# A nanobody against the putative killer suppression protein HigA

Our target is a putative killer suppression protein, HigA, from Alphaproteobacteria.

Target sequence: MLVSYATTKLLKLCTTQQKLVKAFGKPCAEEIEDRITTLMAMPTLGDIPIYPPERRHKLDGRRKGQWAVEAHGGVRICLVPANTPLPRCADGSVDLTLVTEVEIVFVGDYHGES

Starting nanobody, numbered sequentially along the chain: EVQLVESGGGLVQPGGSLRLSCAASGFSFLINVWAWFRQAPGKEREGVSGIIPAAGRTYYADSVKGRFTISSDNAKNTVYLQMNSLRPEDTAVYYCARSYIIGGRPFLFENADYWGKGTLVTVSS

Predicted starting complex, target first:
């Protein structure tokens, strides 16, 4: 898929090994790189596994409309579909099999956010 | 520390070929957008070609399509630009850069935040 970043800070963080390691430690930095590699390699968001290690899942609450993939130690990569217009099923839900572009909006330890 | 090191520039006759190399270190190589830019004397720097190794996608300016080929050796964290059928108007300093995609169009190389020092390519008889 085509992968973009919500901010230049996220872009630099995710694409520079030293910055990732400083922020998350080496094991987690390697997993974040691996997850982003998978996002880029797969044709659609629907092709990202819902099983380990990615455990792609839909978010709710304040992150409604976002999806996550998991990395080491509870760290998650949160993303939004970025196709214009957003592809939808007949019921109005986003059709993940047609999502070919995603934007990374957060990388971090997701706990207790309400 | 991050580093981009270009090599392979030189003097070549019209119709000749050169292969440029860019060794990248300190980056997450596979997930970056790597690009070649060039700047001829008295001209603005222009995008030539780009590659996203993880996506398997390549991009070319119209002026070089069919003559230049971008590729990568992912094990060596290295990007290549094979330049064939060279013309005098290809004379420029060629720069390797880390770029990113803006506005959904793959070849909008207006922004690069890391640049190599450049390698000179001269095409003359």

Every structure and every change in binding that we discuss comes from a computer prediction, not from a laboratory measurement.

## Phe27→Asn and Arg98→Leu

We begin with Phe27→Asn in CDR1 and Arg98→Leu in CDR3, and this variant is predicted to bind far more weakly than the starting design. Phe27 only grazes the target's Thr15 and Gln17, while Arg98 donates a hydrogen bond to Thr15, which leucine's side chain cannot do. The variant has no reliable bound structure, and we cannot tell which mutation is responsible.

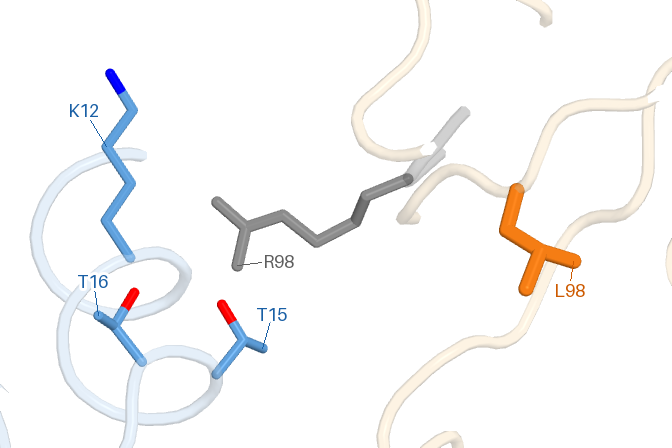
Arg98→Leu near Lys12, Thr15 and Thr16, with the old side chain gray, the new one orange and target residues blue. Dashes in these pictures mark polar contacts in a single prediction; some don't hold up in repeat predictions, and the text doesn't count them.

## Ile31→Leu

In CDR1, Ile31→Leu is predicted to diminish binding greatly. Both side chains rest on the target's helical residues Ile36, Thr37 and Met40, though leucine trades Thr15 for Glu33. CDR3 even gains contacts, so the contacts alone do not explain the drop. Perhaps isoleucine's branching near the backbone suits this loop better.

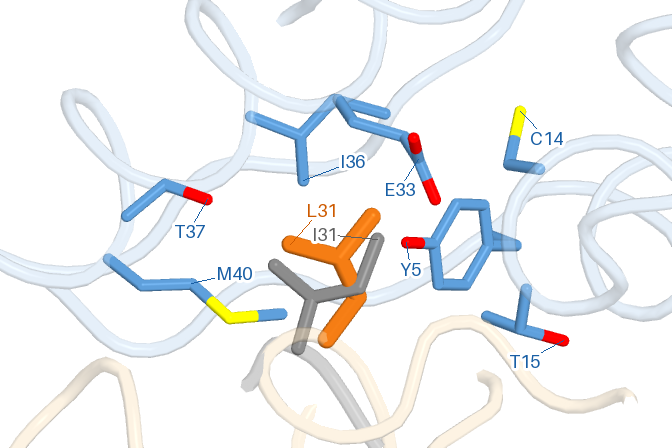
Ile31→Leu among the target's Thr15, Glu33, Ile36, Thr37 and Met40.

## Arg57→Gln and Arg98→Ile

Combine Arg57→Gln in CDR2 with Arg98→Ile, and the nanobody is predicted to bind more weakly. Position 57 just brushes the target's Leu2 either way. Ile98 loses the hydrogen bond to Thr15, and the binder's Gly26 loses its backbone bond to Gln17. New contacts with the target's Met40 and Lys12 apparently fail to compensate. We may suspect position 98, but it has not changed alone.

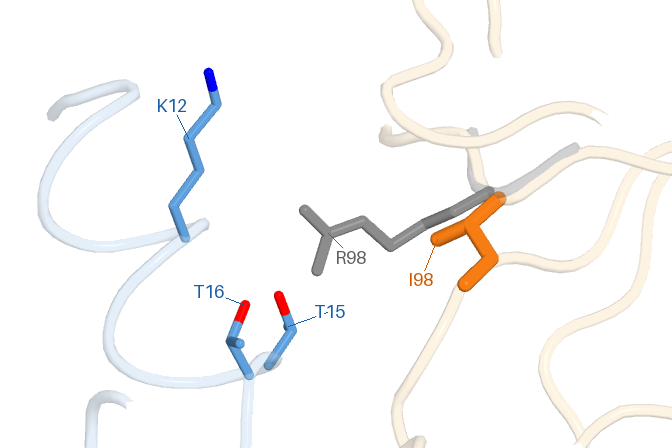
Arg98→Ile beside the target's Lys12, Thr15 and Thr16.

## Ala54→Phe

Ala54→Phe, in CDR2, is predicted to diminish binding sharply. Alanine sets its methyl group against the target's Thr37 and Met40. With phenylalanine we get no trustworthy bound structure, plausibly because a ring is too bulky this close to the helix.

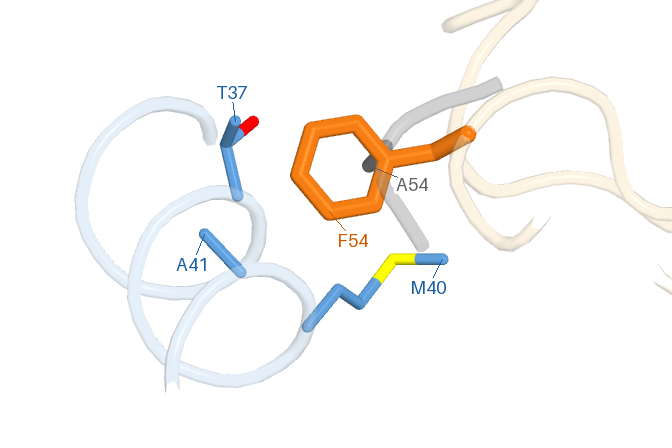
Ala54→Phe by the target's Thr37, Met40 and Ala41.

## Ala54→Gly

What about going smaller? With Ala54→Gly, the nanobody is also predicted to bind much more weakly, and again its placement is uncertain. Glycine removes the methyl group that meets the target's Thr37 and Met40, and it may also loosen the loop.

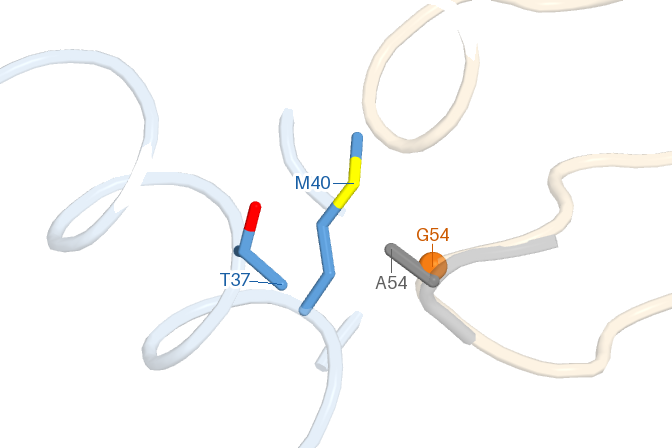
Ala54→Gly by the target's Thr37 and Met40.

## Ala54→Pro

Ala54→Pro is predicted to diminish binding too, though less severely. Proline keeps the target's Thr37 and Met40 and adds Ala41, but the binder's Glu1 loses its backbone hydrogen bond to Gln18. Together, these variants suggest a snug site that suits a small side chain on an ordinary backbone.

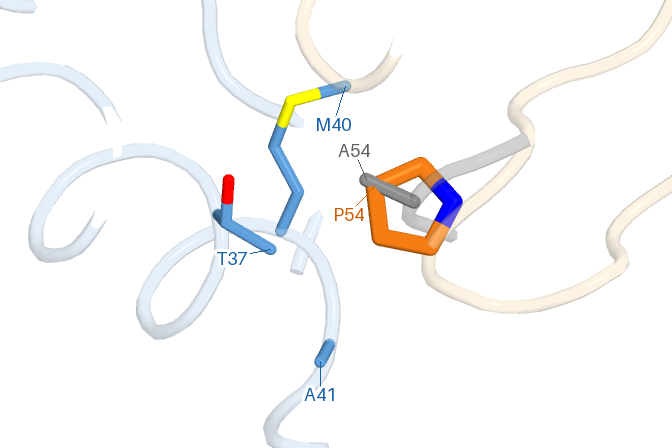
Ala54→Pro with the target's Thr37, Met40 and Ala41.

## Arg57→Leu

Arg57→Leu leaves predicted binding about the same. Like arginine, leucine hardly reaches the target's Leu2, so the charge seems to matter little here. The starting sequence is still the best design so far.

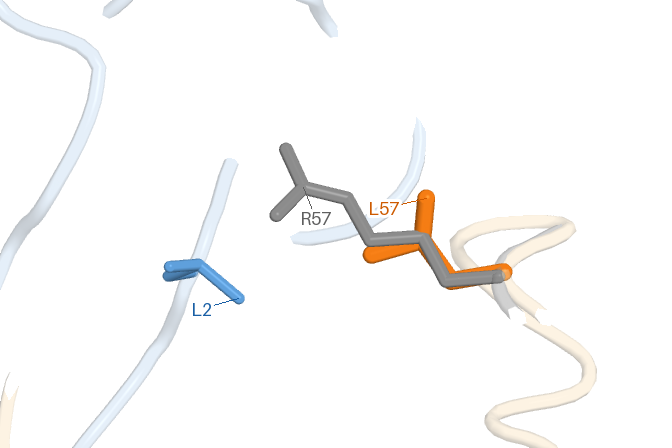
Arg57→Leu near the target's Leu2.

## Ile101→Phe

In CDR3, Ile101→Phe is predicted to boost binding, and we carry it forward. Isoleucine lies against the target's Leu2. Phenylalanine covers both Leu2 and Ser4, and its backbone hydrogen-bonds to that of Tyr5. The binder's Ile102 also settles against Tyr5 and Thr8, and Arg98 against Leu11. The broad ring may help seat the loop along the target's N-terminal strand.

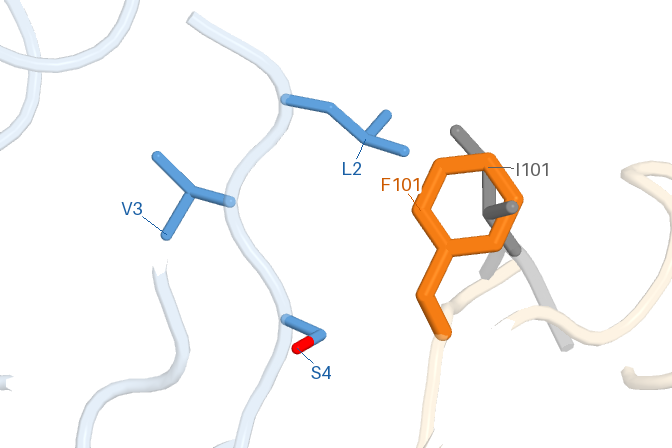
Ile101→Phe alongside the target's Leu2, Val3 and Ser4.

## Ser28→Asn

Back in CDR1, Ser28→Asn makes no appreciable difference to predicted binding, so we leave it behind. Serine hydrogen-bonds to the target's Glu33 and, backbone to backbone, to Thr15. Asparagine keeps these bonds and adds others to the backbone of Thr16 and Gln17. They may simply replace bonds to water, for little net gain.

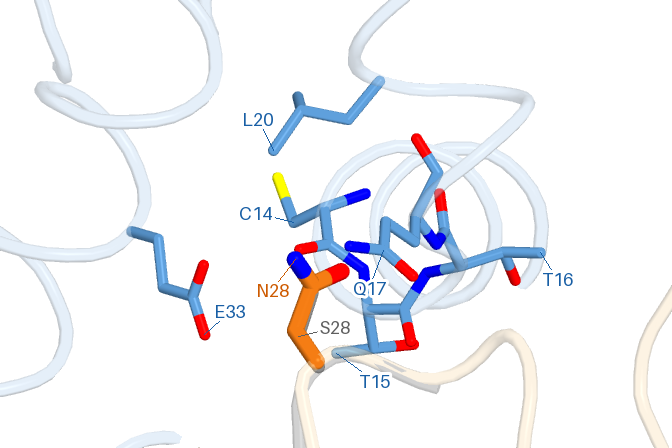
Ser28→Asn near the target's Thr15, Thr16, Gln17 and Glu33.

## Ser28→Leu

The Ser28→Leu variant is predicted to bind more tightly and becomes the best design so far. Leucine keeps the backbone bond to the target's Thr15 and spreads its packing onto Thr16, Gln17 and Leu20. The hydrogen bond to Glu33 goes, as does one from the binder's Phe27 backbone to Gln17. Burying nonpolar surface seems to outweigh those losses.

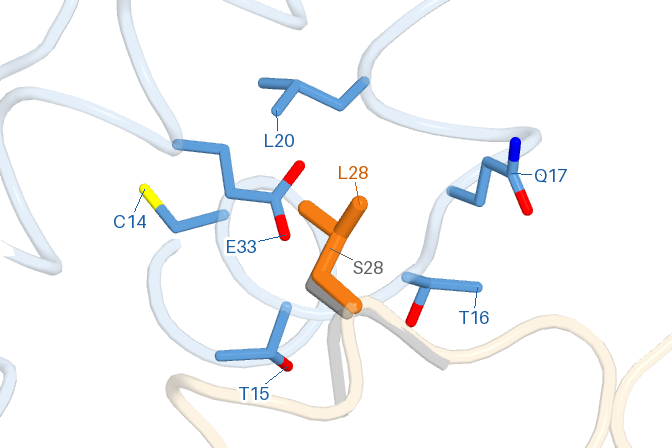
Ser28→Leu among the target's Thr15, Thr16, Gln17, Leu20 and Glu33.

## Asp113→Ile

Asp113→Ile, near the end of CDR3, is predicted to diminish binding substantially. Aspartate only skims the target's Leu11 and Lys12, whereas isoleucine presses against Leu11. But the binder's Phe101 loses Ser4 and its backbone bond to Tyr5, and Ala55 loses Met40. Aspartate may support the loop's shape, and its charge suits the nearby lysine.

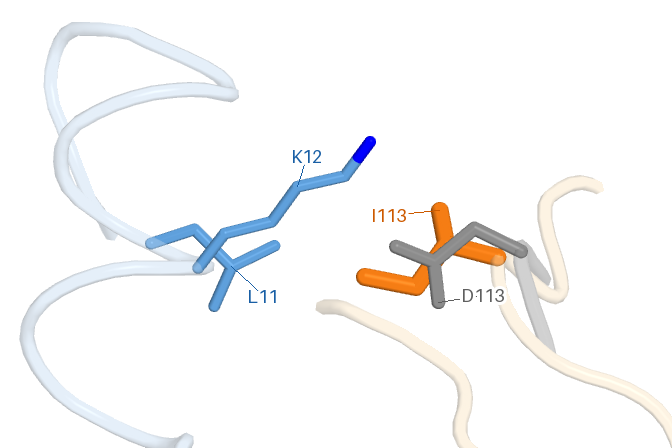
Asp113→Ile next to the target's Leu11 and Lys12.

## Leu28→Thr and Tyr100→Met

Together, Leu28→Thr and Tyr100→Met are predicted to boost binding, and we keep both. Threonine covers less surface than leucine but hydrogen-bonds to the backbone of the target's Cys14 and Thr15. In CDR3, methionine takes over tyrosine's contact with Leu11. The binder's Asp113 now forms a salt bridge with Lys12, and Ile102 exchanges Tyr5 for Leu11, while Ile31 and Arg98 lose some packing. We cannot credit either mutation individually.

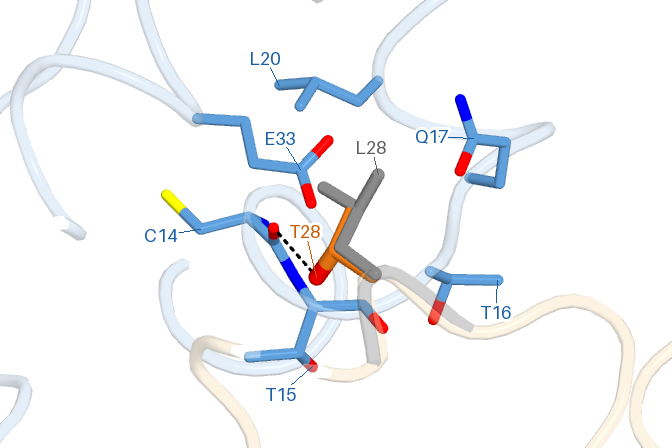
Leu28→Thr with the target's Cys14, Thr15, Gln17, Leu20 and Glu33.

## Gly104→Asp and Asp113→Glu

With Gly104→Asp and Asp113→Glu, both in CDR3, the nanobody is predicted to bind far more weakly than the best design so far. Position 104 loses its backbone hydrogen bond to the target's Glu103, and position 113 its salt bridge with Lys12. The binder's Met100 and Phe101 lose packing too. Aspartate could repel Glu103 or restrict the turn, and glutamate could be too long, but we cannot separate these effects.

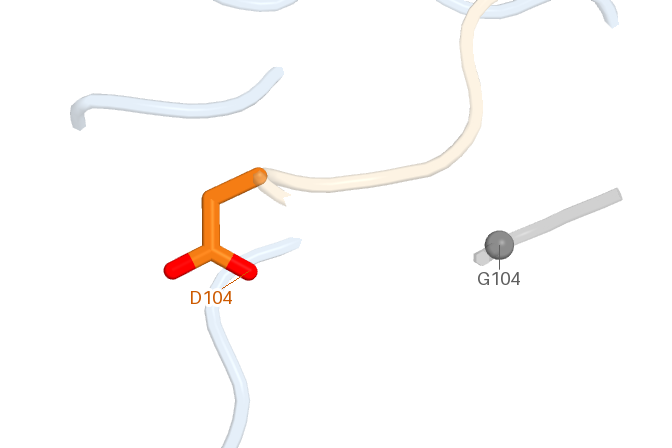
Gly104→Asp, with the old binder laid onto the new pose and no target residue close enough to draw.

## Arg98→Lys

Arg98→Lys preserves the charge, yet is predicted to diminish binding. Lysine still hydrogen-bonds to the target's Thr15 and also packs against it. However, the binder's Phe101 loses Leu2, and Asp113 loses Lys12. Arginine's flat guanidinium group may organize CDR3 in a way that lysine cannot.

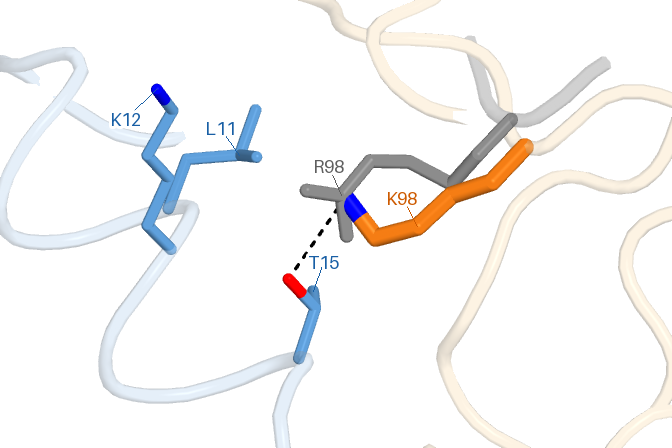
Arg98→Lys near the target's Leu11, Lys12 and Thr15.

## Pro106→Thr

Pro106→Thr gives a variant predicted to bind more tightly, and we adopt it. This CDR3 position moves from the target's Ser4 to Leu2, which the binder's Arg57 now also contacts and Phe101 gives up. The backbone hydrogen bond to Ser4 passes from the binder's Gly103 to Gly104. Removing proline's constraint may let the loop fit the strand better.

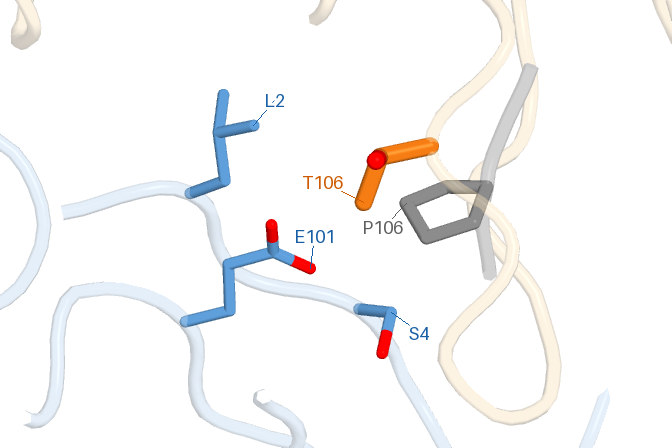
Pro106→Thr beside the target's Leu2, Ser4 and Glu101.

## Thr106→Leu

At the same position, Thr106→Leu is predicted to diminish binding. Threonine rests on the target's Leu2, but leucine finds no stable contact, and the binder's Asp113 loses its salt bridge with Lys12. A compact side chain seems to suit this spot better than a larger, greasier one.

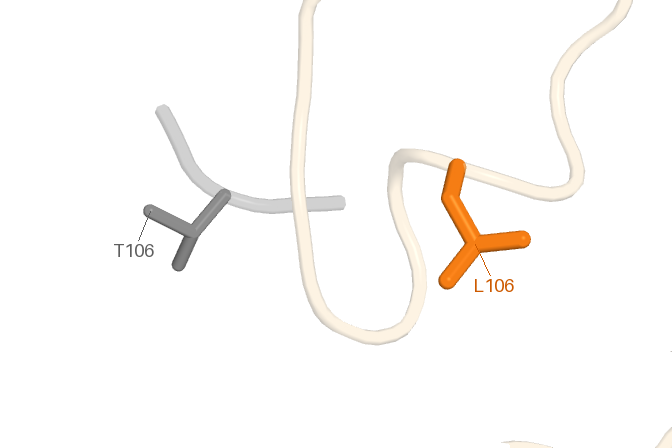
Thr106→Leu, with the old binder laid onto the new pose and no target residue near enough to show.

## Phe101→Ile and Ile102→Val

The variant carrying Phe101→Ile and Ile102→Val is predicted to bind much more weakly. Ile101 retains the contacts with the target's Ser4 and Tyr5, and Val102 keeps Thr8 and Leu11 while adding Thr7. The salt bridge from the binder's Asp113 to Lys12 disappears, but the local contacts explain little. The result agrees with the earlier preference for phenylalanine, although valine may contribute.

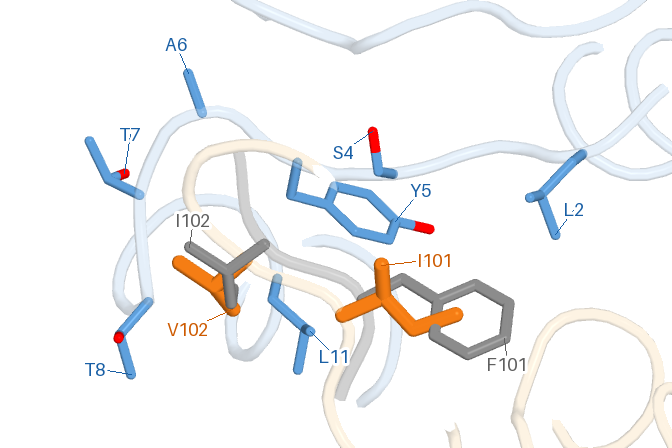
Phe101→Ile and Ile102→Val along the target's Leu2, Ser4, Tyr5, Thr7, Thr8 and Leu11.

## Thr28→Val

Thr28→Val leaves predicted binding essentially unchanged, so threonine stays. Valine has a similar shape but no hydroxyl. It loses the side-chain hydrogen bonds to the target's Cys14 and Thr15, keeps the backbone bond to Thr15 and adds packing on Thr16. The hydroxyl appears dispensable when packing takes its place.

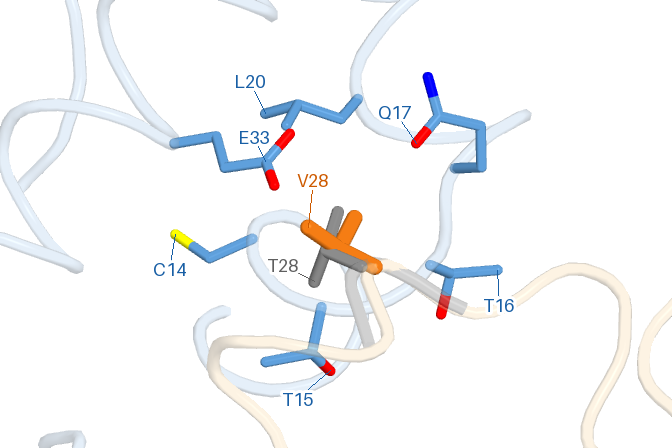
Thr28→Val among the target's Cys14, Thr15, Thr16, Gln17 and Glu33.

## Ile52→Leu

In CDR2, Ile52→Leu is predicted to diminish binding markedly. Isoleucine scarcely meets the target's Leu2 and Met40, while leucine packs against Met40. Meanwhile, the binder's Phe101 loses its bond to Tyr5, Ile102 loses Leu11, and Thr106 loses Leu2. The new contact may come at the price of displacing CDR3.

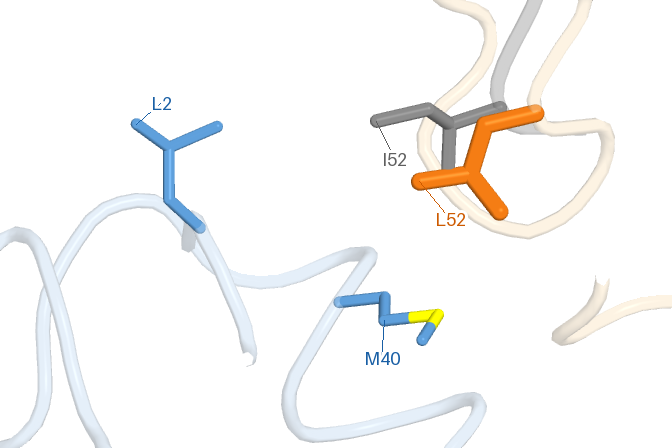
Ile52→Leu near the target's Leu2 and Met40.

## What this target wants from a binder

The best design overall carries Ser28→Thr, Tyr100→Met, Ile101→Phe and Pro106→Thr. It is predicted to bind far more tightly than the starting nanobody, with a confidently modelled interface.

Final sequence: EVQLVESGGGLVQPGGSLRLSCAASGFTFLINVWAWFRQAPGKEREGVSGIIPAAGRTYYADSVKGRFTISSDNAKNTVYLQMNSLRPEDTAVYYCARSMFIGGRTFLFENADYWGKGTLVTVSS

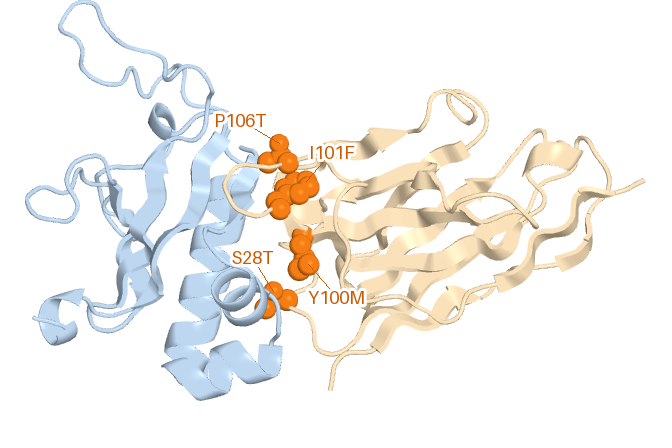
The whole final complex, with the target pale blue, the binder pale orange and side chains that differ from the start as orange spheres.

The predictions favor a binder that holds three neighboring areas. Around the target's Thr15, they favor backbone hydrogen bonds from CDR1, supported by the binder's Asn32 and Arg98. Position 28 should offer packing: leucine improves on serine, and threonine and valine perform alike.

Against the helix bearing the target's Thr37 and Met40, they favor close nonpolar fits, with isoleucine at binder position 31 and alanine at 54.

Along the target's N-terminal strand and the following helix, they favor a well-seated CDR3. The binder's Phe101 and Gly103 pair with the Tyr5 backbone, a compact Thr106 meets Leu2, Met100 and Ile102 cover Leu11, and Asp113 answers the charge of Lys12.

The predictions argue against swapping isoleucine for leucine at binder positions 31 and 52, replacing Ala54 or Arg98, or putting a large hydrophobic side chain at 106 or 113. Above all, they favor judging a mutation by the whole interface, because a new local contact often comes with losses elsewhere.